The target is CUB and sushi domain-containing protein 3-like, from Branchiostoma.

Target sequence: MLWCWKLILVTTWMLHRHTGHAQEWGDCGGNITGQSSGFVHSPNYPGRYSNNLDCTWTIEVNEWEGVSLTPVSFNLEENFDWLGVYKKGVDNFISLGLFTGTNFTEKLVAWSHTIRLVFRTDYSYSEDGFKIHFEGNKITEKI

Starting nanobody, numbered sequentially rather than by an antibody scheme: EVQLVESGGGVVQPGGSLRLSCVASRIDFSNFDVAWYRQTPGNQRDWLATITNNGRTSYADSVKGRFTVSRDNAKNTVYLQMNSLRPEDTALYYCRDFNNTYWGQGTLVTVSS

Backbone model:
């Protein structure tokens, strides 16, 4: 009885680990910790995002790592809907870029273990949104 | 509630200049990215310029070379310097705090002879 219970728990736990897909965050915001990689996408992705969104994700990787962002897809209403990328500073977050339309095309290396993504949409028009791969990399390159 | 207040609008002749100000209350504006927009009488909305919290700027093609966005963190203020104004620049000008959902009420600029 006890042996069978332990075996069931172990096998179930191991199967989830082996068959799990890369973790994705697609709710409007959230705190992402304890992950070395994954995806953040706009709400309703791959469908169109809603108007009047105010979504913030904070991504924290290991303190020895820097966060890198690689756009998988990026299409926002140009100049009216924006994705802001920020790194953690001493007392605030420092802008690394503001992206709109289709202009987030290259990997962005933050050189910080903590970044924040801010997605703001206005009251009209939407597009297909975004999906971004994040990963933590060793800080062997200068911050 | 945070308020953004635009000022500096008025009536100016073609070729003239104006400097608009966007002042925030109840927040430290130095921590925020700010954009300028205008709404013309035909209800057309145009993005004009953006300045990040670390001072990087970008401009719409229609105003590049004529308009300059800047910030003075000691005064909690973002500016839009508008030079070589044209009748088509007549609009309600307003600022937007990107890091939050705050919008200003606008300041009217009229360019006419």
């Amino acid at each position: 009885m006890l042996w069978c219970w332990k075996l069931i728990l172990v096998t179930t736990w191991m199967l989830h680990r082996h068959t799990g897909h890369a973790q994705e965050w697609g709710d409007c915001g959230g705190n992402i910790t304890g992950q070395s990689s994954g995806f953040v996408h706009s709400p309703n992705y791959p469908g169109r995002y809603s108007n009047n969104l105010d979504c913030t994700w904070t991504i924290e990787v290991n303190e020895w790592e820097g966060v890198s962002l690689t756009p998988v897809s990026f299409n926002l209403e140009e100049n009216f809907d924006w994705l802001g990328v920020y790194k953690k500073g001493v007392d605030n977050f420092i802008s690394l870029g503001l992206f709109t339309g289709t202009n987030f095309t290259e990997k962005l290396v933050a050189w910080s273990h903590t970044i924040r993504l801010v997605f703001r949409t206005d009251y009209s028009y939407s597009e297909d949104g975004f999906k971004i791969h994040f990963e933590g990399n060793k800080i062997t390159e200068k911050i | 509630e945070v308020q953004l207040v635009e000022s500096g609008g008025g009536v100016v002749q073609p070729g003239g200049s104006l400097r608009l100000s966007c002042v925030a209350s109840r927040i430290d504006f130095s921590n925020f990215d700010v954009a300028w927009y205008r709404q013309t009488p035909g209800n057309q909305r145009d993005w004009l310029a953006t300045i990040t919290n670390n001072g990087r700027t970008s401009y719409a093609d229609s105003v590049k070379g004529r308009f300059t966005v800047s910030r003075d963190n000691a005064k909690n203020t973002v500016y839009l310097q508008m030079n070589s104004l044209r009748p088509e620049d007549t609009a309600l000008y307003y600022c937007r705090d990107f890091n939050n959902t705050y919008w200003g009420q606008g300041t009217l600029v009229t360019v006419s002879s």

All structures here are computed, and every statement about binding comes from a predicted interface, not a measurement.

## Mutant 1: positions 50, 56, 98 and 101

Following T50→D, R56→G, F98→L and T101→S, the nanobody is predicted to bind more weakly than the parent sequence, meaning the best design so far, here the starting one. In the parent's CDR3 loop, F98 lies against target W82, L98 and R120, and T101 against target D54. T50 and R56, in CDR2, only graze the target. The mutant has no reliable bound model, and the loss cannot be assigned to any one substitution. None is retained.

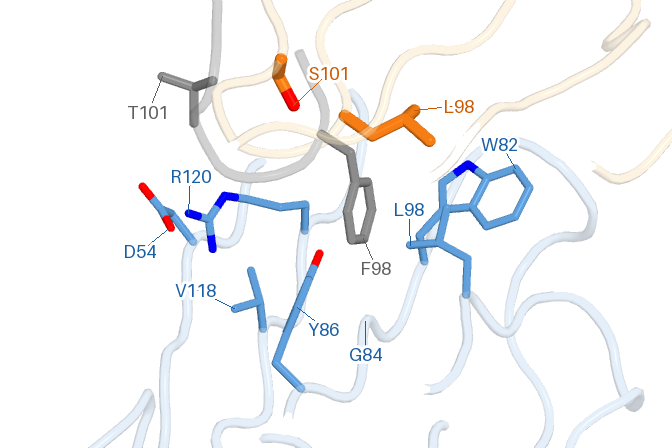
F98→L and T101→S near target D54, W82, L98 and R120, with old side chains in gray, new ones in orange and target residues in blue. In every panel, a dashed line is a polar contact in that particular model; the text counts only contacts that most of the models share.

## Mutant 2: positions 33, 54, 56 and 97

The mutant carrying D33→N, N54→L, R56→N and D97→N is set against the parent sequence, and its predicted binding is inferior. Binder D33, in CDR1, originally hydrogen-bonds to target Y86 and S95 and rests against Y86 and L98, while the other three residues make marginal contact. Asparagine keeps the shape of aspartate but replaces an acceptor oxygen with a donor group, which could disturb those bonds. No dependable complex is available to check this, and the parent stays.

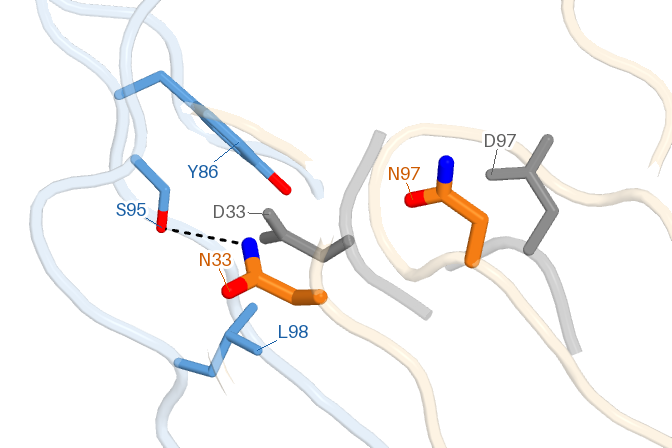
D33→N and D97→N, shown with target Y86, S95 and L98.

## Mutant 3: position 56

Given R56→S, predicted binding to the target stays about level. The binder's arginine brushes target S95, L96 and G97, whereas the short serine makes no persistent contact. Nearby, binder N53 gains packing against target S95. The long, charged side chain therefore seems to contribute little in this background, and the parent sequence is kept.

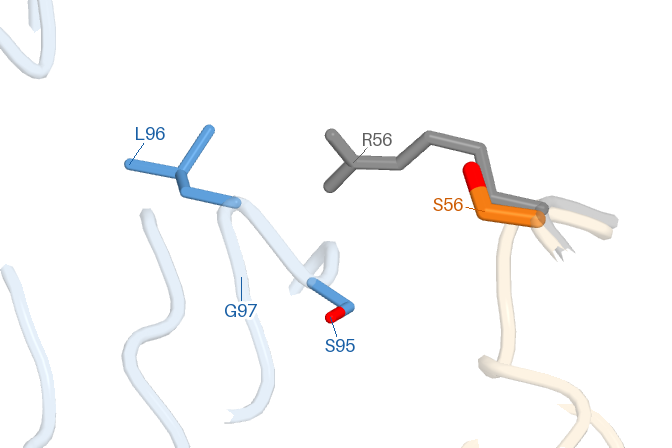
R56→S beside target S95, L96 and G97.

## Mutant 4: positions 33, 52, 97 and 98

Once D33→E, T52→W, D97→E and F98→W are introduced, the nanobody is predicted to be a weaker binder. Every substitution enlarges a side chain, and binder D33, T52 and F98 all sit close to target L98 in the parent sequence. Crowding over this strand is a plausible cause, although the mutant cannot be placed with enough certainty to show it. The set is discarded.

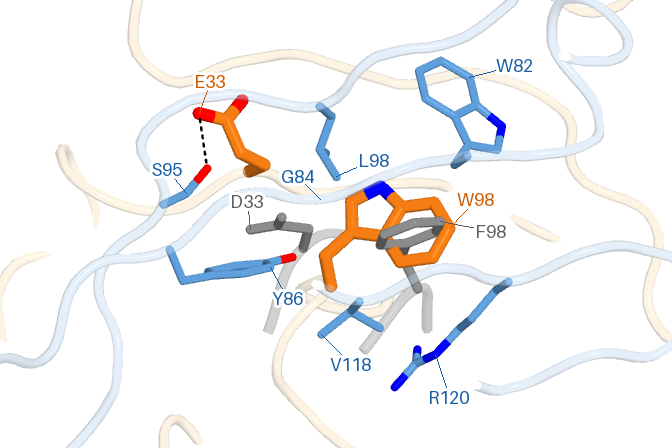
F98→W and D33→E, shown with target W82, Y86, S95, L98 and R120.

## Mutant 5: position 50

Following T50→A, the nanobody is expected to bind more weakly, and the parent sequence stands. Binder T50 makes only glancing contact with target W82 and L98, yet the alanine mutant has no well-defined bound position. Such light contacts do not explain the loss. The branched threonine may help to hold neighbouring binder side chains in place.

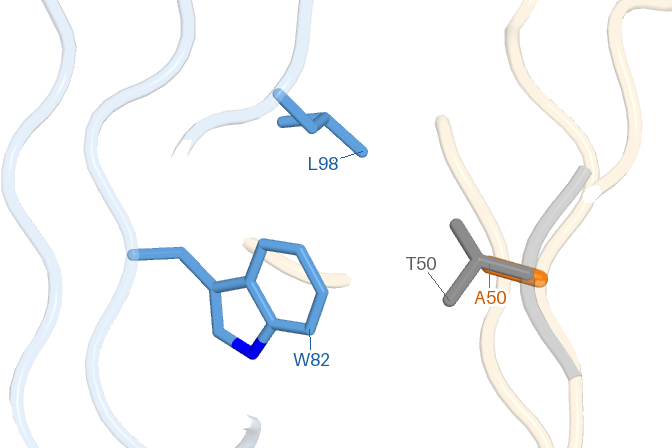
T50→A laid onto the parent's pose, beside target W82 and L98.

## Mutant 6: positions 33, 56, 96 and 98

Set against the parent sequence, the mutant with D33→P, R56→L, R96→G and F98→M is far inferior in predicted binding and is dropped. Proline cannot make the hydrogen bonds from binder D33 to target Y86 and S95, and glycine removes the binder R96 side chain that bonds to the backbone of target F80. Both can also alter backbone conformation. No reliable complex emerges, so the share of each substitution is unresolved.

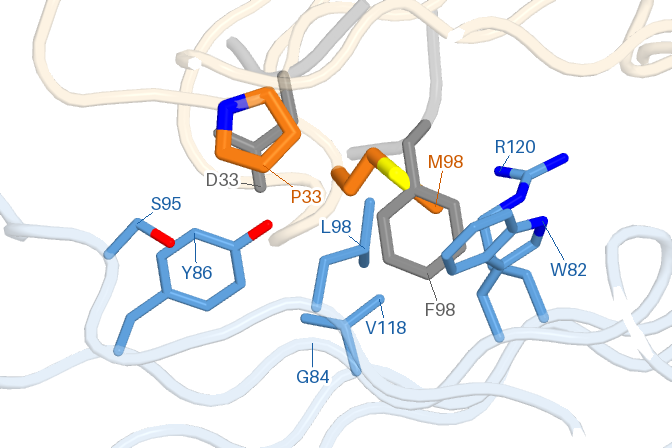
F98→M and D33→P, shown with target W82, Y86, S95, L98 and R120.

## Mutant 7: position 56

Modelled binding, given R56→Q, remains essentially level. Of the arginine's light contacts with target S95, L96 and G97, glutamine keeps only a touch on L96. Together with the serine result, this suggests that the binder needs no positive charge here. The parent sequence is unchanged.

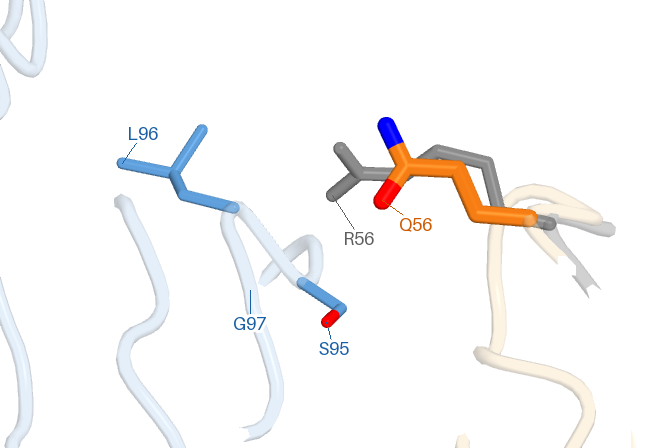
R56→Q beside target S95, L96 and G97.

## Mutant 8: positions 33, 53, 98 and 99

Once D33→Y, N53→F, F98→E and N99→E are introduced, the nanobody becomes a far weaker binder in the prediction, with no trustworthy bound arrangement. In the parent sequence, N53 hydrogen-bonds to the backbone of target F93 and S95, which a phenylalanine side chain cannot do. The mutant thus puts rings at two hydrogen-bonding positions and a charge where a ring met target W82 and L98. Any of these mismatches could contribute, and the set is not kept.

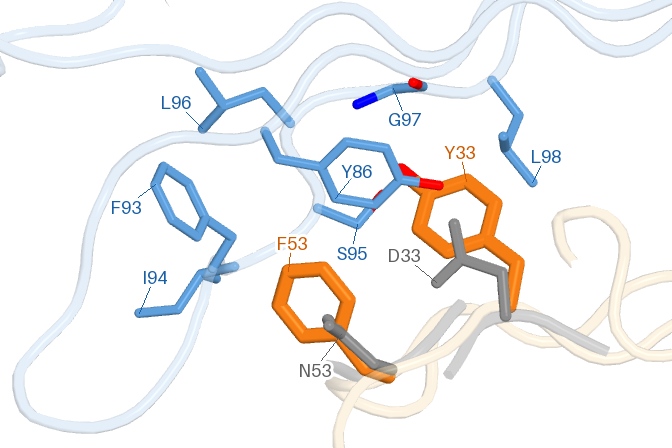
D33→Y and N53→F laid onto the parent's pose, with target Y86, F93, S95 and L98.

## Mutant 9: position 99

Following N99→E alone, the nanobody is computed to bind more weakly, so asparagine stays. Binder N99 rests against target Y86 and hydrogen-bonds through its backbone to target R120. Glutamate might seem a natural partner for that arginine, but no dependable complex is obtained. Its extra length or its charge may fit poorly beside Y86, which the binder's acidic D33 also contacts.

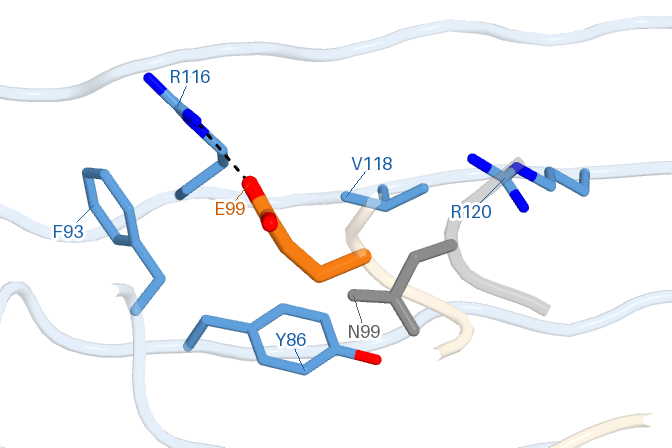
N99→E near target Y86, F93, R116, V118 and R120.

## Mutant 10: position 33

The D33→F mutant is compared with the parent sequence, and its predicted binding is inferior. Phenylalanine could in principle lie against target Y86 and L98, but it gives up the aspartate's hydrogen bonds to target Y86 and S95 and needs more room. The bound position becomes uncertain, suggesting that nonpolar surface does not replace this small polar group. Aspartate is retained.

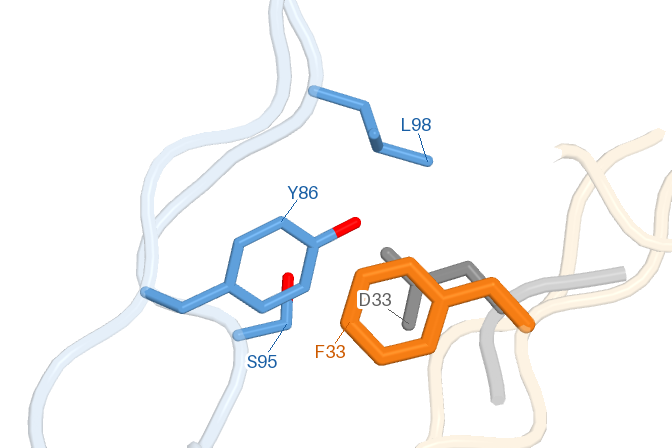
D33→F laid onto the parent's pose, with target Y86, S95 and L98.

## Mutant 11: position 98

Given F98→E, predicted binding drops sharply, and the substitution is rejected. The binder's phenylalanine covers target W82 and L98 and lies along R120, while the glutamate mutant has no credible placement. The likely cost is a carboxylate shedding water against a largely nonpolar patch, for which the nearby target arginine apparently does not compensate.

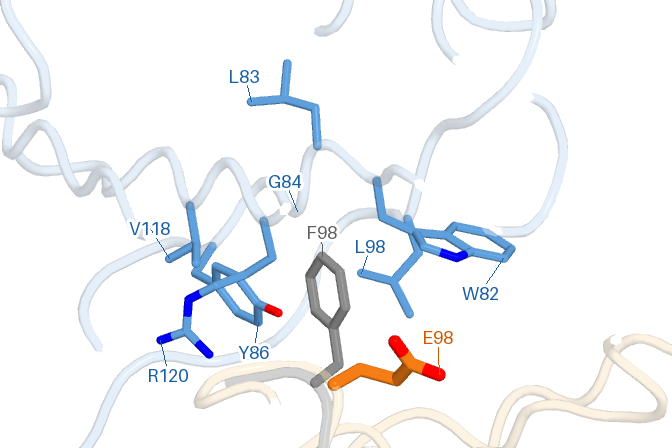
F98→E laid onto the parent's pose, with target W82, Y86, L98, V118 and R120.

## Mutant 12: position 33

Once D33→R is introduced, the nanobody is modelled as a much weaker binder, with no settled position on the target. Arginine reverses the charge, adds length and offers hydrogen-bond donors where aspartate offered acceptors to target Y86 and S95. As with phenylalanine, the result points to a site suited to a compact acceptor. The starting design remains the parent sequence.

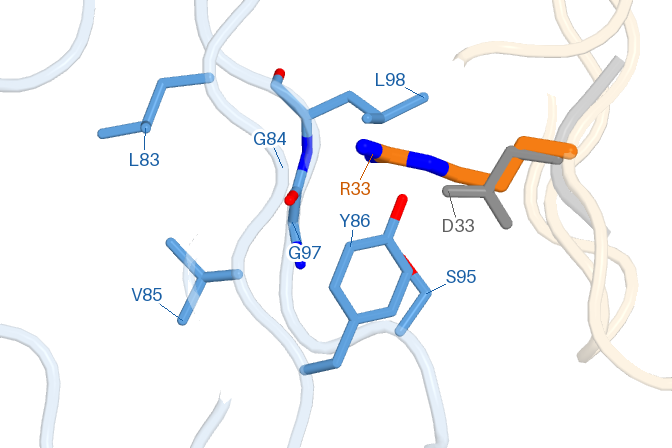
D33→R laid onto the parent's pose, with target G84, Y86, S95 and L98.

## Mutant 13: position 101

Following T101→N, the nanobody is predicted to bind more strongly. The threonine lay against target D54, whereas the asparagine lies against target R120. In the binder's framework, R45 also gains a salt bridge with target D122. The longer, unbranched-at-the-base amide may suit this polar part of the target better, though the gain could equally arise through the salt bridge. This mutant becomes the parent sequence.

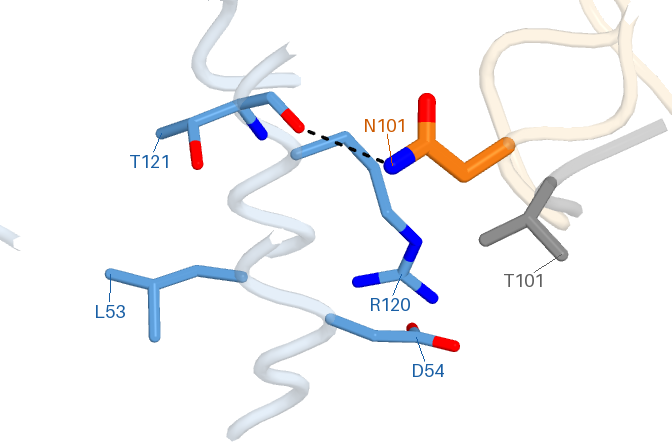
T101→N near target L53, D54, R120 and T121.

## Mutant 14: position 98

The F98→A mutant, set against the new parent sequence, is far inferior in computed binding and is not kept. In this parent, F98 sits against target W82 and L98, and with alanine no reliable complex is found. A methyl group presumably leaves most of that space empty. Alongside the glutamate result, this implies that the position needs volume as well as nonpolar character.

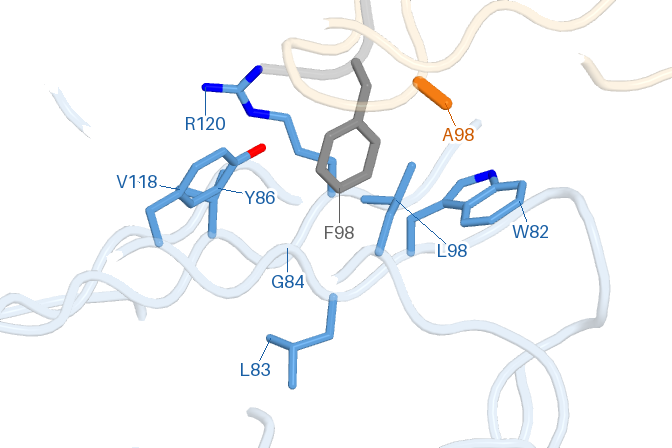
F98→A near target W82, Y86, L98, V118 and R120.

## Mutant 15: position 98

Predicted binding to the target, given F98→I, rises. Isoleucine keeps the packing against target W82 but not that against L98. Binder R45 also loses its salt bridge with target D122 and its packing against Y123, and binder N101 no longer lies firmly against target R120.

These losses do not explain the improvement. A compact, branched hydrophobic side chain may simply fit the tryptophan better, and an aromatic ring appears unnecessary. The mutant, carrying both I98 and N101, becomes the parent sequence.

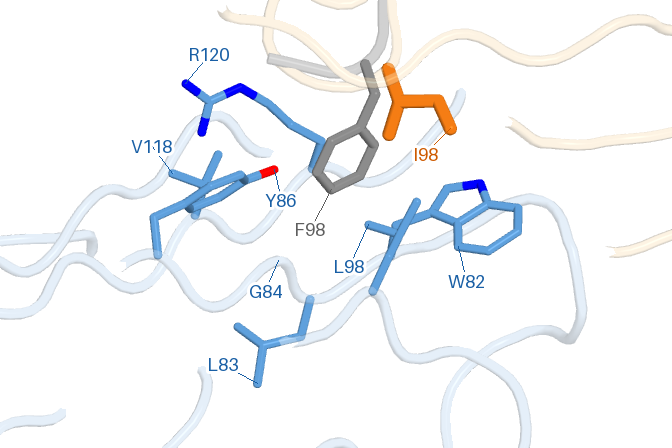
F98→I near target W82, Y86, L98, V118 and R120.

## Mutant 16: positions 32, 56, 98 and 101

Once F32→D, R56→Q, I98→F and N101→G are introduced, the nanobody is predicted to be a far weaker binder, and its placement is uncertain. In the parent sequence, F32 has no lasting target contact, R56 now hydrogen-bonds to target S95, I98 meets target W82, and N101 grazes target T121 and D122.

Restoring phenylalanine undoes the preceding gain, but earlier designs with F98 or Q56 still form defined complexes. Suspicion therefore falls on F32→D, which may disturb CDR1 packing, and N101→G, which may loosen CDR3. Neither is tested alone, and the parent stays.

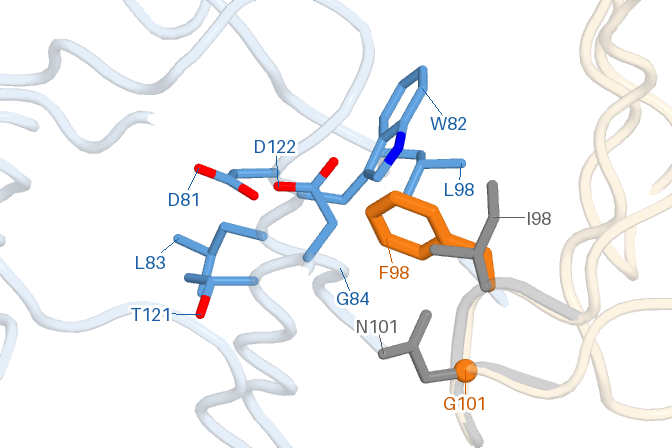
I98→F and N101→G laid onto the parent's pose, with target W82, L98, T121 and D122.

## Mutant 17: position 31

Following N31→G, the nanobody is expected to bind about as strongly as before. Binder N31 hydrogen-bonds to target N92 in the starting design but only brushes it in the current parent sequence. Glycine makes no stable contact, so little appears to be lost or gained. The substitution is not carried forward.

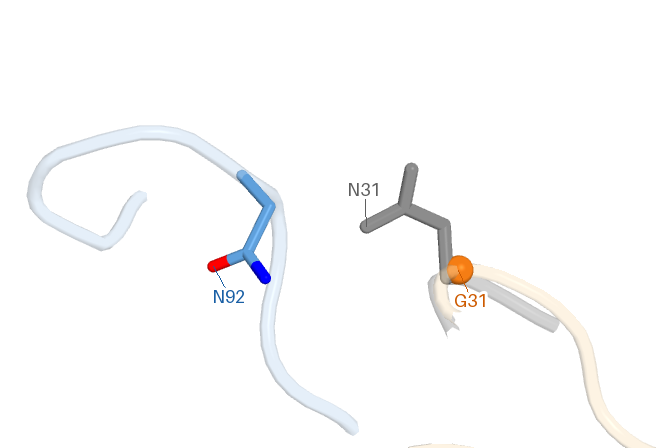
N31→G beside target N92.

## Mutant 18: positions 28 to 31

The mutant carrying D28→T, F29→I, S30→A and N31→D is set against the parent sequence, and its predicted binding is superior. Binder positions 28 to 30 make no persistent target contact before or after, while D31 turns a glancing contact with target N92 into a hydrogen bond. A carboxylate is a good acceptor for an amide, making this a plausible contributor. The other substitutions may reshape CDR1, however, so D31 cannot be credited alone. All four are kept.

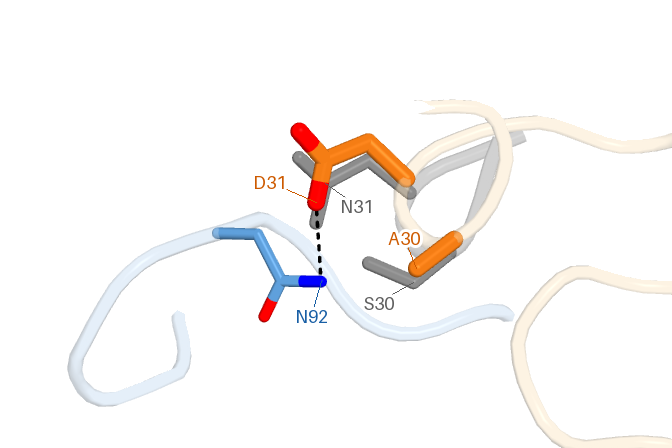
N31→D and S30→A, shown with target N92.

## Final design

Mutant 18 is the best design overall and is predicted to bind far better than the start. It carries D28→T, F29→I, S30→A, N31→D, F98→I and T101→N.

Final sequence: EVQLVESGGGVVQPGGSLRLSCVASRITIADFDVAWYRQTPGNQRDWLATITNNGRTSYADSVKGRFTVSRDNAKNTVYLQMNSLRPEDTALYYCRDINNNYWGQGTLVTVSS

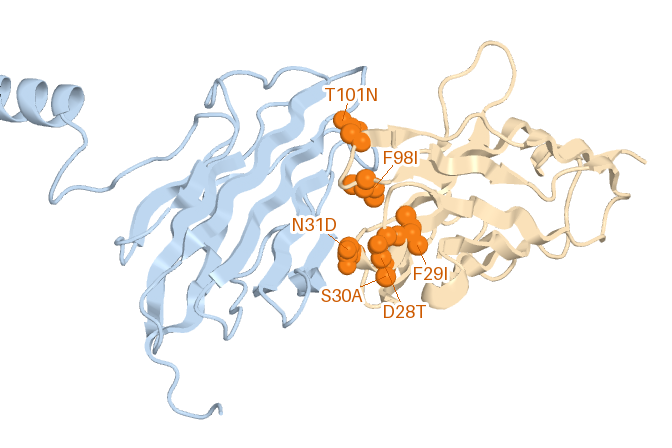
The whole final complex, with the target in pale blue, the binder in pale orange and side chains that differ from the start as orange spheres.

## What the predictions favor

The predictions favor nonpolar cover for target W82, surrounded by hydrogen bonds. At binder position 98, isoleucine does best among the residues tried, followed by phenylalanine. Binder framework residues Y37, R45 and W47 together engage target N79, F80 and W82, and binder R96 bonds to the F80 backbone. These contacts appear in both the starting and final models, although none is tested by a single substitution.

Short polar side chains are favored around target Y86 and R120. Binder D33 and N99 both hydrogen-bond to Y86, and binder N101 lies against R120 while bonding to the backbone of target T121. In CDR2, threonine is preferred to alanine at position 50, and N53, N54 and R56 bond to the backbone of target S95, although position 56 accepts serine or glutamine in the starting background. In CDR1, the favored sequence includes D31 bonding to target N92, supported only together with its three altered neighbours.

The predictions argue against alanine or glutamate at binder position 98, phenylalanine or arginine at 33, and glutamate at 99. Small nonpolar or acidic side chains over the tryptophan, and bulky ones in place of the aspartate beside Y86, are the clearest things to avoid.